# Side-chain swaps in an antibody Fv against GldC

The target is the bacterial gliding motility protein GldC.

Target sequence: MSKEAEIKFLIKLDDKGVPGDIYWSASESGMDGYVPCDSLMISVWDRSEKNTMSVDLWTNRMQVGEMNAHFYFSLMKMADTYLRATGNQELSDMIRNFAGEFAKRFEEFASKNG

Starting heavy (HC) and light (LC) variable domains, each numbered sequentially: VH: QVQLQQSDAELVKPGASVKISCKASGYTFSVHPMHWAKQKPEQGLEWIGYIVPVFDFTKYNEKFKGKATLTADKSSSTAYMQLNSLTSEDSAVYFCKRDPYDHWGQGTTLTVSS VL: DIQMTQSPASLSVSVGETVTITCRASENIDAALAWYQQKQGKSPQLLVYAKNFLKDGVPSRFSGSGSGTQYSLKINSLQSEDFGSYYCQHEYNFPWTFGGGTRLEIK

Backbone model:
Amino acid sequence: MSKEAEIKFLIKLDDKGVPGDIYWSASESGMDGYVPCDSLMISVWDRSEKNTMSVDLWTNRMQVGEMNAHFYFSLMKMADTYLRATGNQELSDMIRNFAGEFAKRFEEFASKNG
Amino acid sequence: QVQLQQSDAELVKPGASVKISCKASGYTFSVHPMHWAKQKPEQGLEWIGYIVPVFDFTKYNEKFKGKATLTADKSSSTAYMQLNSLTSEDSAVYFCKRDPYDHWGQGTTLTVSS
Amino acid sequence: DIQMTQSPASLSVSVGETVTITCRASENIDAALAWYQQKQGKSPQLLVYAKNFLKDGVPSRFSGSGSGTQYSLKINSLQSEDFGSYYCQHEYNFPWTFGGGTRLEIK
Repeated sequence: MSKEAEIKFLIKLDDKGVPGDIYWSASESGMDGYVPCDSLMISVWDRSEKNTMSVDLWTNRMQVGEMNAHFYFSLMKMADTYLRATGNQELSDMIRNFAGEFAKRFEEFASKNG
Repeated sequence: QVQLQQSDAELVKPGASVKISCKASGYTFSVHPMHWAKQKPEQGLEWIGYIVPVFDFTKYNEKFKGKATLTADKSSSTAYMQLNSLTSEDSAVYFCKRDPYDHWGQGTTLTVSS
Repeated sequence: DIQMTQSPASLSVSVGETVTITCRASENIDAALAWYQQKQGKSPQLLVYAKNFLKDGVPSRFSGSGSGTQYSLKINSLQSEDFGSYYCQHEYNFPWTFGGGTRLEIK
């Protein structure tokens, strides 16, 4: 008997077809039903095209500061995933260091405009 | 060279609060997560939570919500952990640890004695 | 929370022997497992990350293996500096949790 897991997204569109609300659930995540979110970035490696396909959606509730944090944490997660998949600490550390530099730069922009 | 210097051992009475510090040097403090762990003499290690100073973002192990409060002072590159309503169960060695890489503070021994 | 069950709790062995320490997760942790060594009075030090990759400077007599929920640390040809406590830890999701530890003592 094969074991299956599902990841589902529910995107509620406004009258202009723009995402107003995003919900997600995952059968193996320990989550209870659908949980709201304001941004998603999905990347899949297409087996036949040998290329990455992406779906990126976010709601108008995402502020620039939240998008900055979202990108920082996404980069840190990518570094972790790369390390677990390949064991290459040097390249994983390059990604982590870039996340740090990215965060330092947007912090500098905030202090200059403050 | 990354260094994490924790505050000295504390002897406190039940019901009091204590604030343990972790002063960082050798890296950009604000953009790397700082983790805190508890180790009792007869038990193993437990993660308490972490802080990402640039975002004032904290995440707590549910077991320690209400017990521990994590803060950071970016200007002094110092992370803090406050422990409230102390009991003998809080007697332990507490460590700070930077993420990524394996950089630990030397530990701070807390003794709660009536 | 994911629980880590580590065994044995203690071992008494001689220099030159080979030991294996095991760690079982209550859920799949997808190789997100680290091994730490801790000397008495010291902070933990990372030995192995992502189940089987050695941290720089760790001797090759250490090796990690496993998948899913079952993981092991093997120490070949034990040296005197290898005695101490060993902990597994998952970092699959928060909270990260440790195994109960294995005290490795000289016979």

All structures and binding outcomes described here come from computation, not measurement.

1. Judged against the starting design, HC T28Y/V52L with LC K55E confers no clear change in predicted binding. In CDR-H1, HC T28 only grazes target K104, whereas the tyrosine lies against it and hydrogen-bonds to target E107. HC L52 covers target Y72 and F73 as the valine does, and LC 55 has no stable partner with either charge. Elsewhere, HC F57 picks up target A69 while LC F53 loses target T86. The new contacts bring no net benefit, so the starting sequence remains the working design.

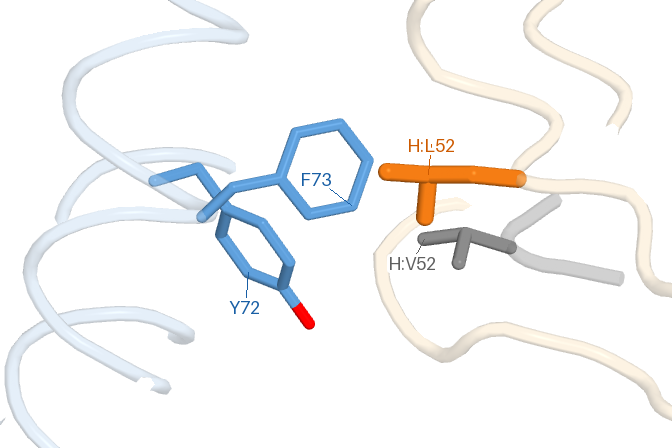
HC V52L beside target Y72 and F73, with the old side chain gray, the new one orange and the target residues blue. Each close-up shows one of several predicted models, with close polar atoms joined by dashes; some don't hold up in repeat predictions, and the text doesn't count them.

2. Computationally, the mutant carrying HC V31E/F57L with LC D30I binds far less favorably than the working design. Before the swaps, HC V31 nestles against target G100, A103 and K104, HC F57 meets target F73, and LC D30 forms a salt bridge with target R84. The mutant cannot be placed reliably, so its contacts are unknown. Burying a carboxylate in the valine's snug site and deleting a salt bridge are both plausible costs.

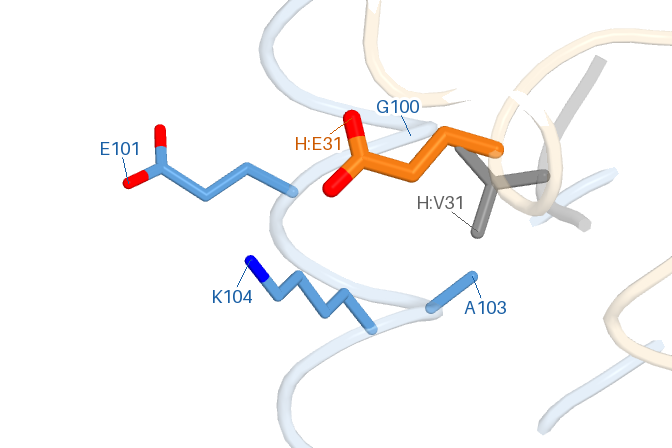
HC V31E with target G100, E101, A103 and K104.

3. Modeling suggests that, with HC F57V/Y101R, the binder roughly retains its affinity. The smaller HC V57 still reaches target F73. In CDR-H3, the arginine replaces the tyrosine's hydrogen bond to target D93 with a salt bridge, but it also brings positive charge close to target R96, and the two effects may cancel. HC V52 loses touch with target Y72, as does LC F53 with target T86. Neither swap is kept.

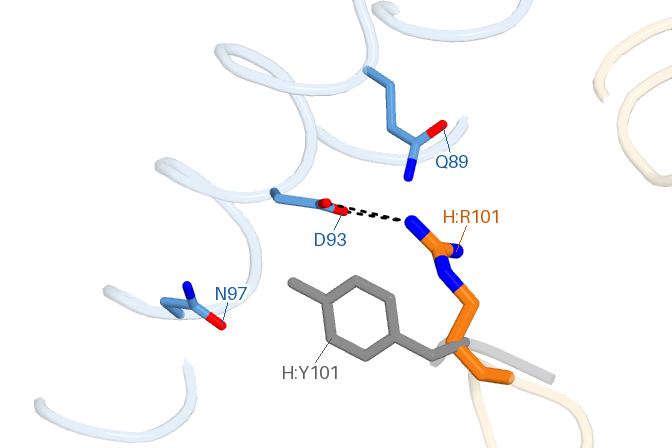
HC Y101R with target Q89, D93 and N97.

4. The form with HC T28H and LC F53Y is predicted to grip the target about as tightly as the working design. The histidine, like the threonine, only brushes target K104. In CDR-L2, the tyrosine rests on target T86 and G87 just as the phenylalanine does. Its hydroxyl seems to be tolerated here without finding a partner, and the working design stands.

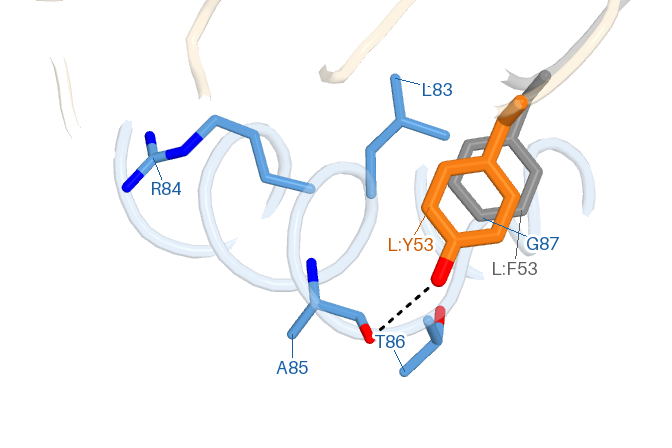
LC F53Y beside target residues L83 through G87.

5. The mutant with HC Y101F and LC Y49F will presumably bind on par with the working design. Removing the hydroxyls costs the hydrogen bonds from HC 101 to target D93 and from framework position LC 49 to target Q89. Both rings stay engaged, however, HC F101 with target L83 and Q89, and LC F49 with target L83 and G87. That rearranged packing may offset the lost polar contacts. The tyrosines stay.

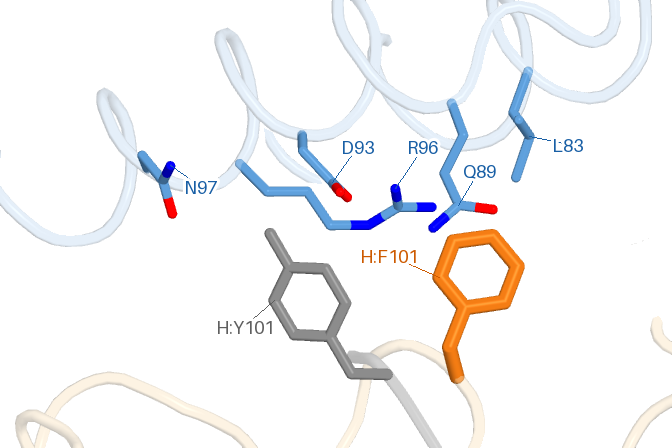
HC Y101F with target L83, Q89, D93, R96 and N97.

6. Here the swaps are LC D30I/F53W, and predicted binding is greatly diminished. The isoleucine cannot keep the aspartate's salt bridge to target R84, and tryptophan may be too bulky for the phenylalanine's place on target T86 and G87. No dependable complex emerges to test either idea. Mutant 2 shares LC D30I and fares similarly, which casts suspicion on that swap without isolating it.

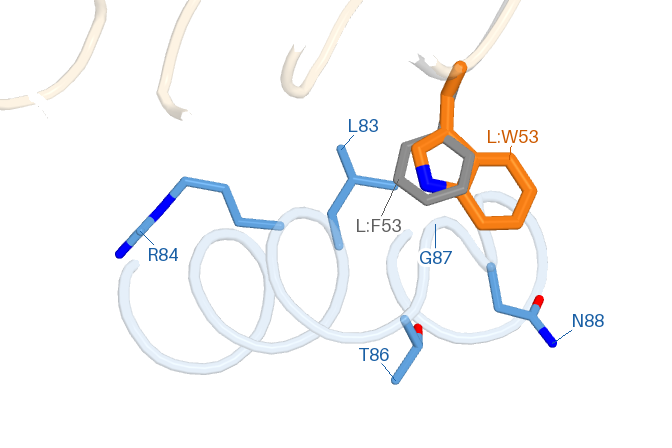
LC F53W laid onto the earlier design's pose, with target L83, R84, T86, G87 and N88.

7. Judged against the working design, HC F55T with LC A32V confers much weaker predicted binding. HC F55, in CDR-H2, sits among target N68, A69, Y72, F73 and F106, a largely hydrophobic and aromatic patch, while LC A32 merely skims target R84. The mutant has no trustworthy placement. A small polar threonine probably cannot cover what the ring covers, though the valine may add to the damage.

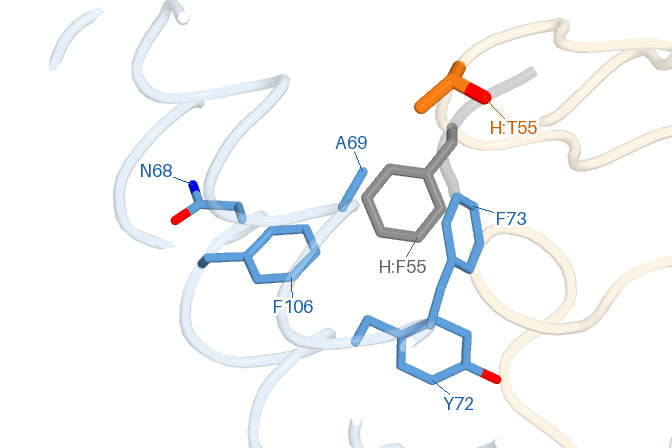
HC F55T with target N68, A69, Y72, F73 and F106.

8. Computationally, the binder carrying HC T28Y/Y101W binds more favorably than the working design. HC Y28 turns a glancing contact with target K104 into real packing and adds a hydrogen bond to target E107. HC W101 preserves the tyrosine's packing and hydrogen bond with target D93 while extending to target L83 and Q89. An indole suits such a site, since it combines a donor with a broad nonpolar face. HC Y28 makes the same contacts in mutant 1 with no net gain, but neither swap is tested alone. Both enter the working design.

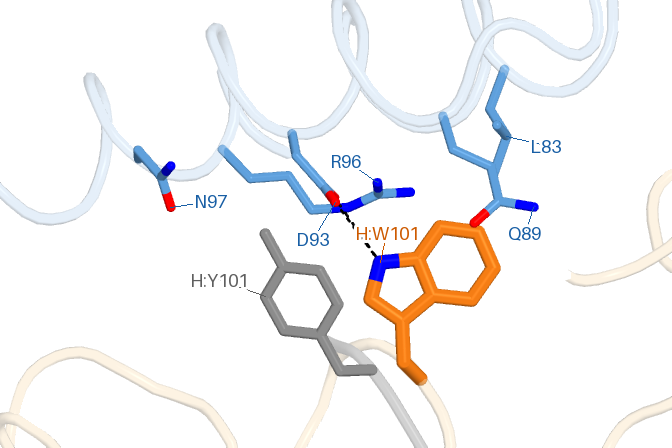
HC Y101W with target L83, Q89, D93, R96 and N97.

9. Modeling suggests that, with HC Y28F/F57Y and LC Y49F, the binder loses affinity. All the rings keep their packing partners, including target F73 for HC 57. What disappears is hydrogen bonding, from HC 28 to target E107 and from LC 49 to target Q89 and the G87 backbone. The missing hydroxyls are a likely cause, although LC Y49F is tolerated in mutant 5, so any cost there may depend on its neighbors. The swaps are dropped.

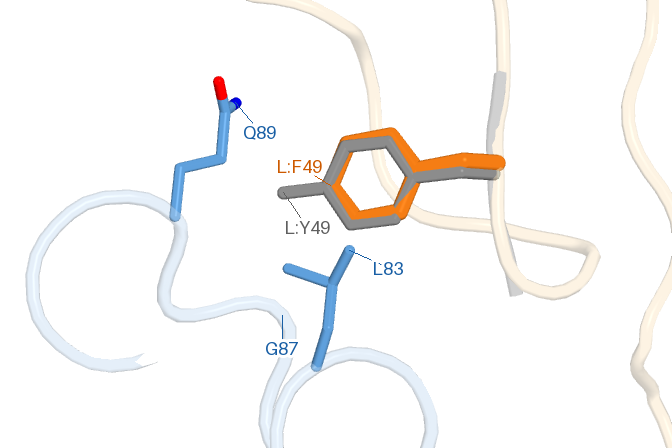
LC Y49F with target L83, G87 and Q89.

10. The form with HC S30E and LC F53L is expected to grip the target far less tightly. HC S30 hydrogen-bonds to target E107, so a glutamate there would set one acid against another. The leucine also removes the flat ring lying over target T86 and G87. Either could matter, but the mutant finds no convincing binding position, and both explanations rest on the old contacts.

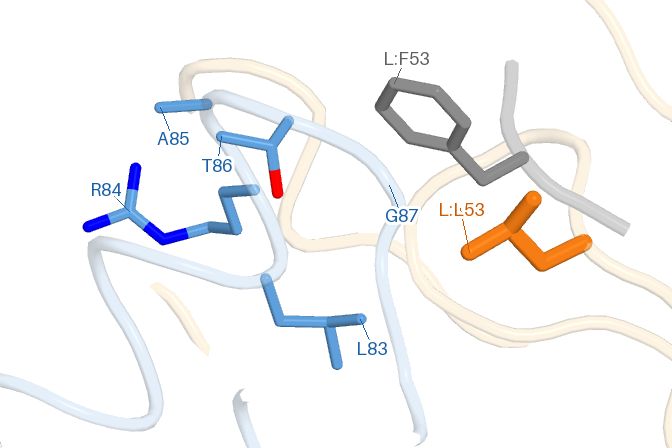
LC F53L beside target residues L83 through G87.

11. The mutant with HC V52S/P100G and LC Y49R is predicted to show much weaker binding than the working design. HC S52 gives up target Y72 and hardly reaches F73, and HC G100 keeps little of the proline's contact with target R96. LC R49 trades the tyrosine's hold on target L83, G87 and Q89 for a salt bridge to target D80, close to the like charge of R96. LC A50 gains target L83, but HC W101 loses its hydrogen bond to target D93. The new ion pair apparently cannot repay so much lost contact, and glycine may also loosen CDR-H3.

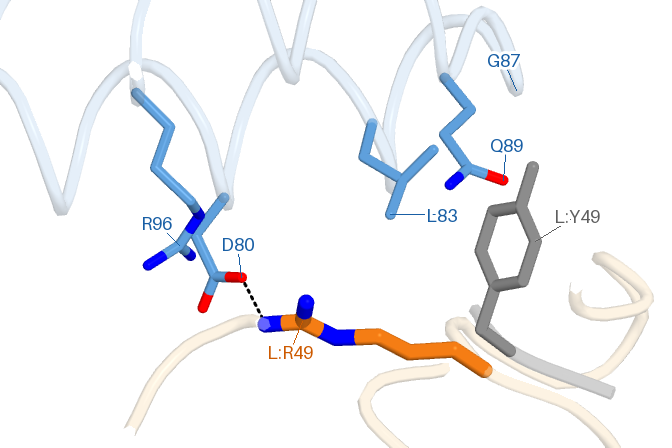
LC Y49R with target D80, L83, G87, Q89 and R96.

12. Here the swaps are HC H32Y/D99F, and predicted binding is enhanced. Both original residues are marginal, HC H32 just reaching target Y72 and HC D99 just reaching target M76. Now the tyrosine hydrogen-bonds to target N97, and the phenylalanine leans on M76, a more natural partner for methionine than a carboxylate is. Either or both could explain the gain, which comes even though LC E91 now lies near another acid, target D80. This mutant becomes the working design.

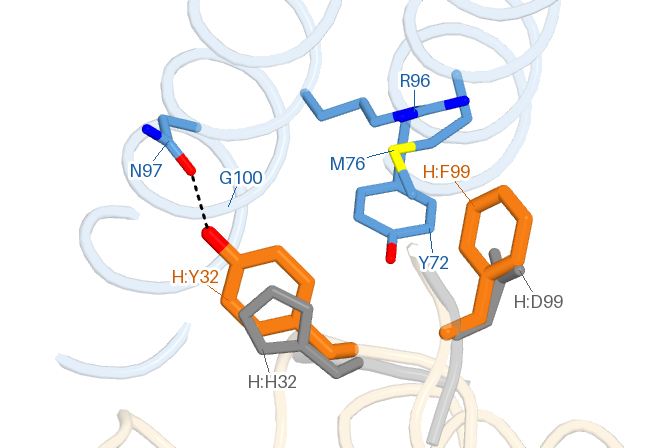
HC H32Y/D99F with target Y72, M76, R96, N97 and G100.

13. Judged against the working design, HC Y28W/F55V with LC F53Y confers sharply reduced predicted binding. The swaps remove the HC Y28 hydroxyl that bonds to target E107 and the HC F55 ring seated among target N68, A69, Y72 and F106. The resulting complex is too uncertain to read. Since LC F53Y is tolerated in mutant 4, and mutant 7 also shrinks HC 55, the valine is the leading suspect.

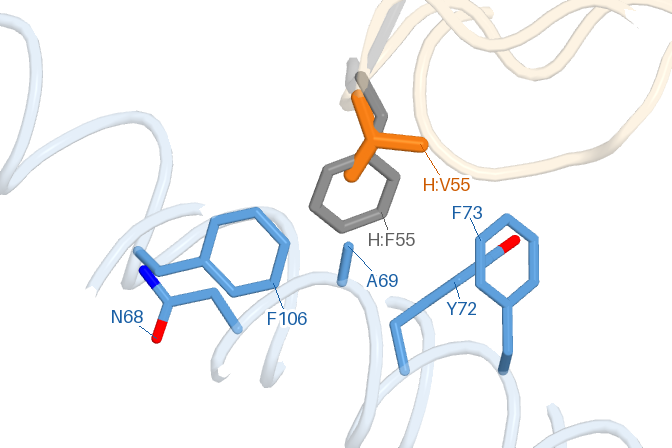
HC F55V with target N68, A69, Y72, F73 and F106.

14. Computationally, the binder carrying LC A31K/A32Y binds comparably to the working design. In CDR-L1, LC K31 finds no lasting partner, and neither does the alanine it replaces. LC Y32 grows from a faint touch on target R84 to packing and a hydrogen bond, while LC D56 and the LC L54 backbone gain hydrogen bonds to target Q89. These contacts do not explain the flat result, and the swaps are not carried forward.

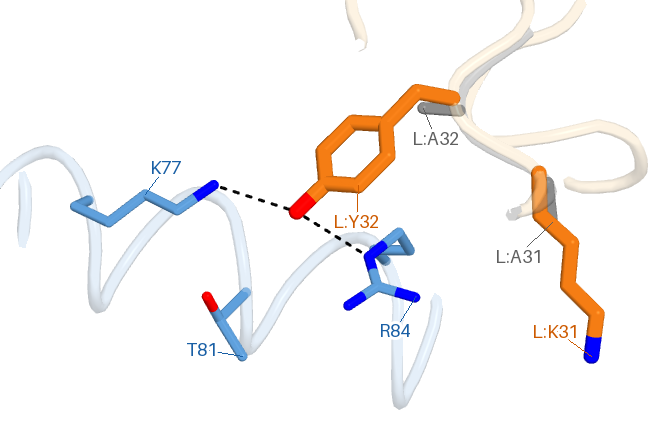
LC A31K/A32Y with target K77, T81 and R84.

15. Modeling suggests that, with LC A32Y/K55E/E91D, the binder gains affinity. LC Y32 again lies against target R84, and LC 55 stays at the fringe of target Q89. In CDR-L3, shortening the acid at LC 91 exchanges a close approach to target D80 for a salt bridge with R84. That is an appealing explanation, as the other swaps each appear in a neutral mutant, but it is not isolated. The heavy chain also adjusts: HC Y32 moves from target N97 to G100 and the R96 backbone, HC P100 takes over target M76 from HC F99, and HC V52 leaves target Y72. All three swaps join the working design.

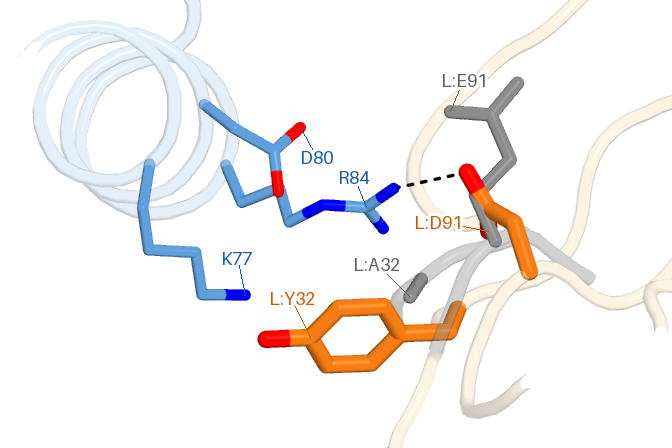
LC A32Y/E91D with target K77, D80 and R84.

16. The form with HC F55Y and LC F53Y is predicted to grip the target far less tightly. Each ring gains only a hydroxyl, yet no reliable bound arrangement remains. The site around HC F55, lined by target N68, A69, Y72 and F106, may have no room or partner for a polar tip. LC F53Y looks harmless in mutant 4, but LC F53 now contacts target R84 as well as T86 and G87, so it cannot be cleared.

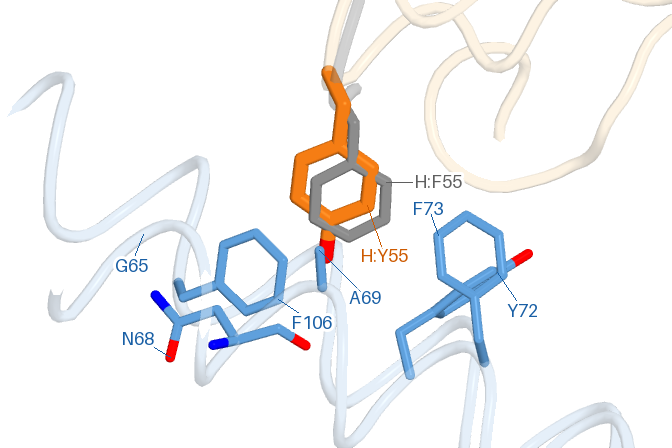
HC F55Y laid onto the earlier design's pose, with target G65, N68, A69, Y72, F73 and F106.

17. The HC F55S/F99Y mutant is expected to show much weaker binding than the working design. Serine offers almost none of the nonpolar surface that HC F55 presents to target A69, Y72 and F106, whereas HC F99 by now only brushes target M76. The mutant's position on the target is unresolved. The other swaps at HC 55 point to the serine, though a cost from the tyrosine remains possible.

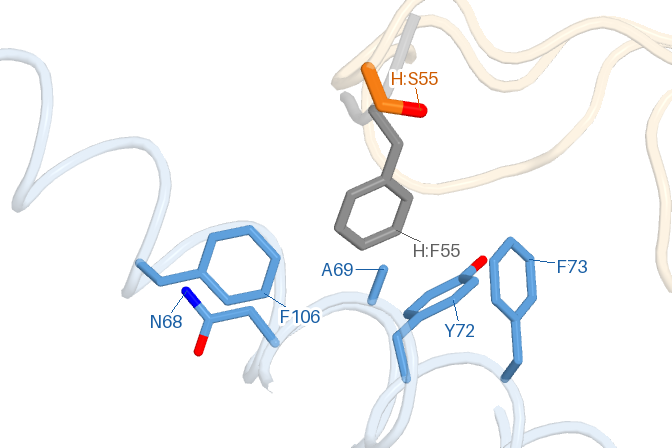
HC F55S laid onto the earlier design's pose, with target N68, A69, Y72, F73 and F106.

18. Here the swaps are HC Y32I/F99G, and predicted binding is greatly diminished. The isoleucine side chain cannot reproduce the tyrosine's hydrogen bond to the target R96 backbone and may fit less well against target G100. HC F99 has little direct contact to lose, but replacing it with glycine could leave CDR-H3 poorly supported. With no credible model of the complex, both ideas remain inferences, and the working design is unchanged.

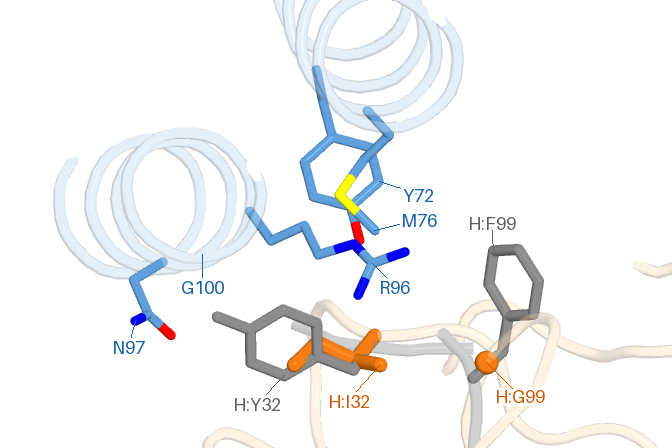
HC Y32I/F99G laid onto the earlier design's pose, with target Y72, M76, R96, N97 and G100.

The best design overall is mutant 15, which carries HC T28Y/H32Y/D99F/Y101W and LC A32Y/K55E/E91D. Its predicted binding is far better than that of the starting design, and its interface is modeled with moderate confidence.

Final sequences: VH: QVQLQQSDAELVKPGASVKISCKASGYYFSVYPMHWAKQKPEQGLEWIGYIVPVFDFTKYNEKFKGKATLTADKSSSTAYMQLNSLTSEDSAVYFCKRFPWDHWGQGTTLTVSS VL: DIQMTQSPASLSVSVGETVTITCRASENIDAYLAWYQQKQGKSPQLLVYAKNFLEDGVPSRFSGSGSGTQYSLKINSLQSEDFGSYYCQHDYNFPWTFGGGTRLEIK

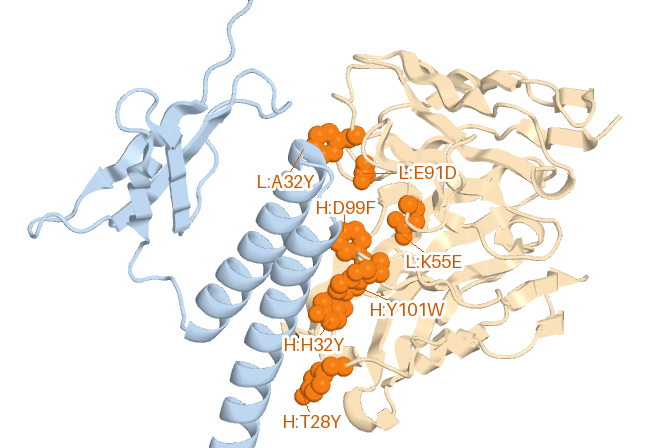
The whole final complex, with the target pale blue, the binder pale orange and the side chains that differ from the start as orange spheres.

Against this mostly helical surface of GldC, the predictions favor a hydrophobic anchor supported by well-placed polar contacts. The anchor appears to be phenylalanine at HC 55, set among target N68, A69, Y72 and F106. Every mutant that makes it smaller or adds a hydroxyl fares far worse, although always alongside other swaps. Nearby, HC 52 and HC 57 cover target F73 and seem to accept nonpolar side chains of different sizes. The favored designs also keep a compact valine at HC 31, proline at HC 100 against target R96, and phenylalanine at LC 53 over target T86 and G87.

Elsewhere, the predictions favor aromatics that can both pack and donate a hydrogen bond: HC Y28 to target E107, HC Y32 to the target R96 backbone, HC W101 to target D93 and LC Y49 to target Q89. Charge should be matched locally, with HC S30 and framework HC K74 meeting target E107, and the short acid LC D91 pairing with target R84 beside the ring of LC Y32. The changes to avoid, as far as combined swaps can show, are acids at HC 30 or HC 31, a hydrophobic replacement for LC D30, glycine at HC 99 or HC 100, and any of the tested replacements for HC F55. An arginine that wins a salt bridge while approaching target R96 comes with no predicted gain in either mutant that has one.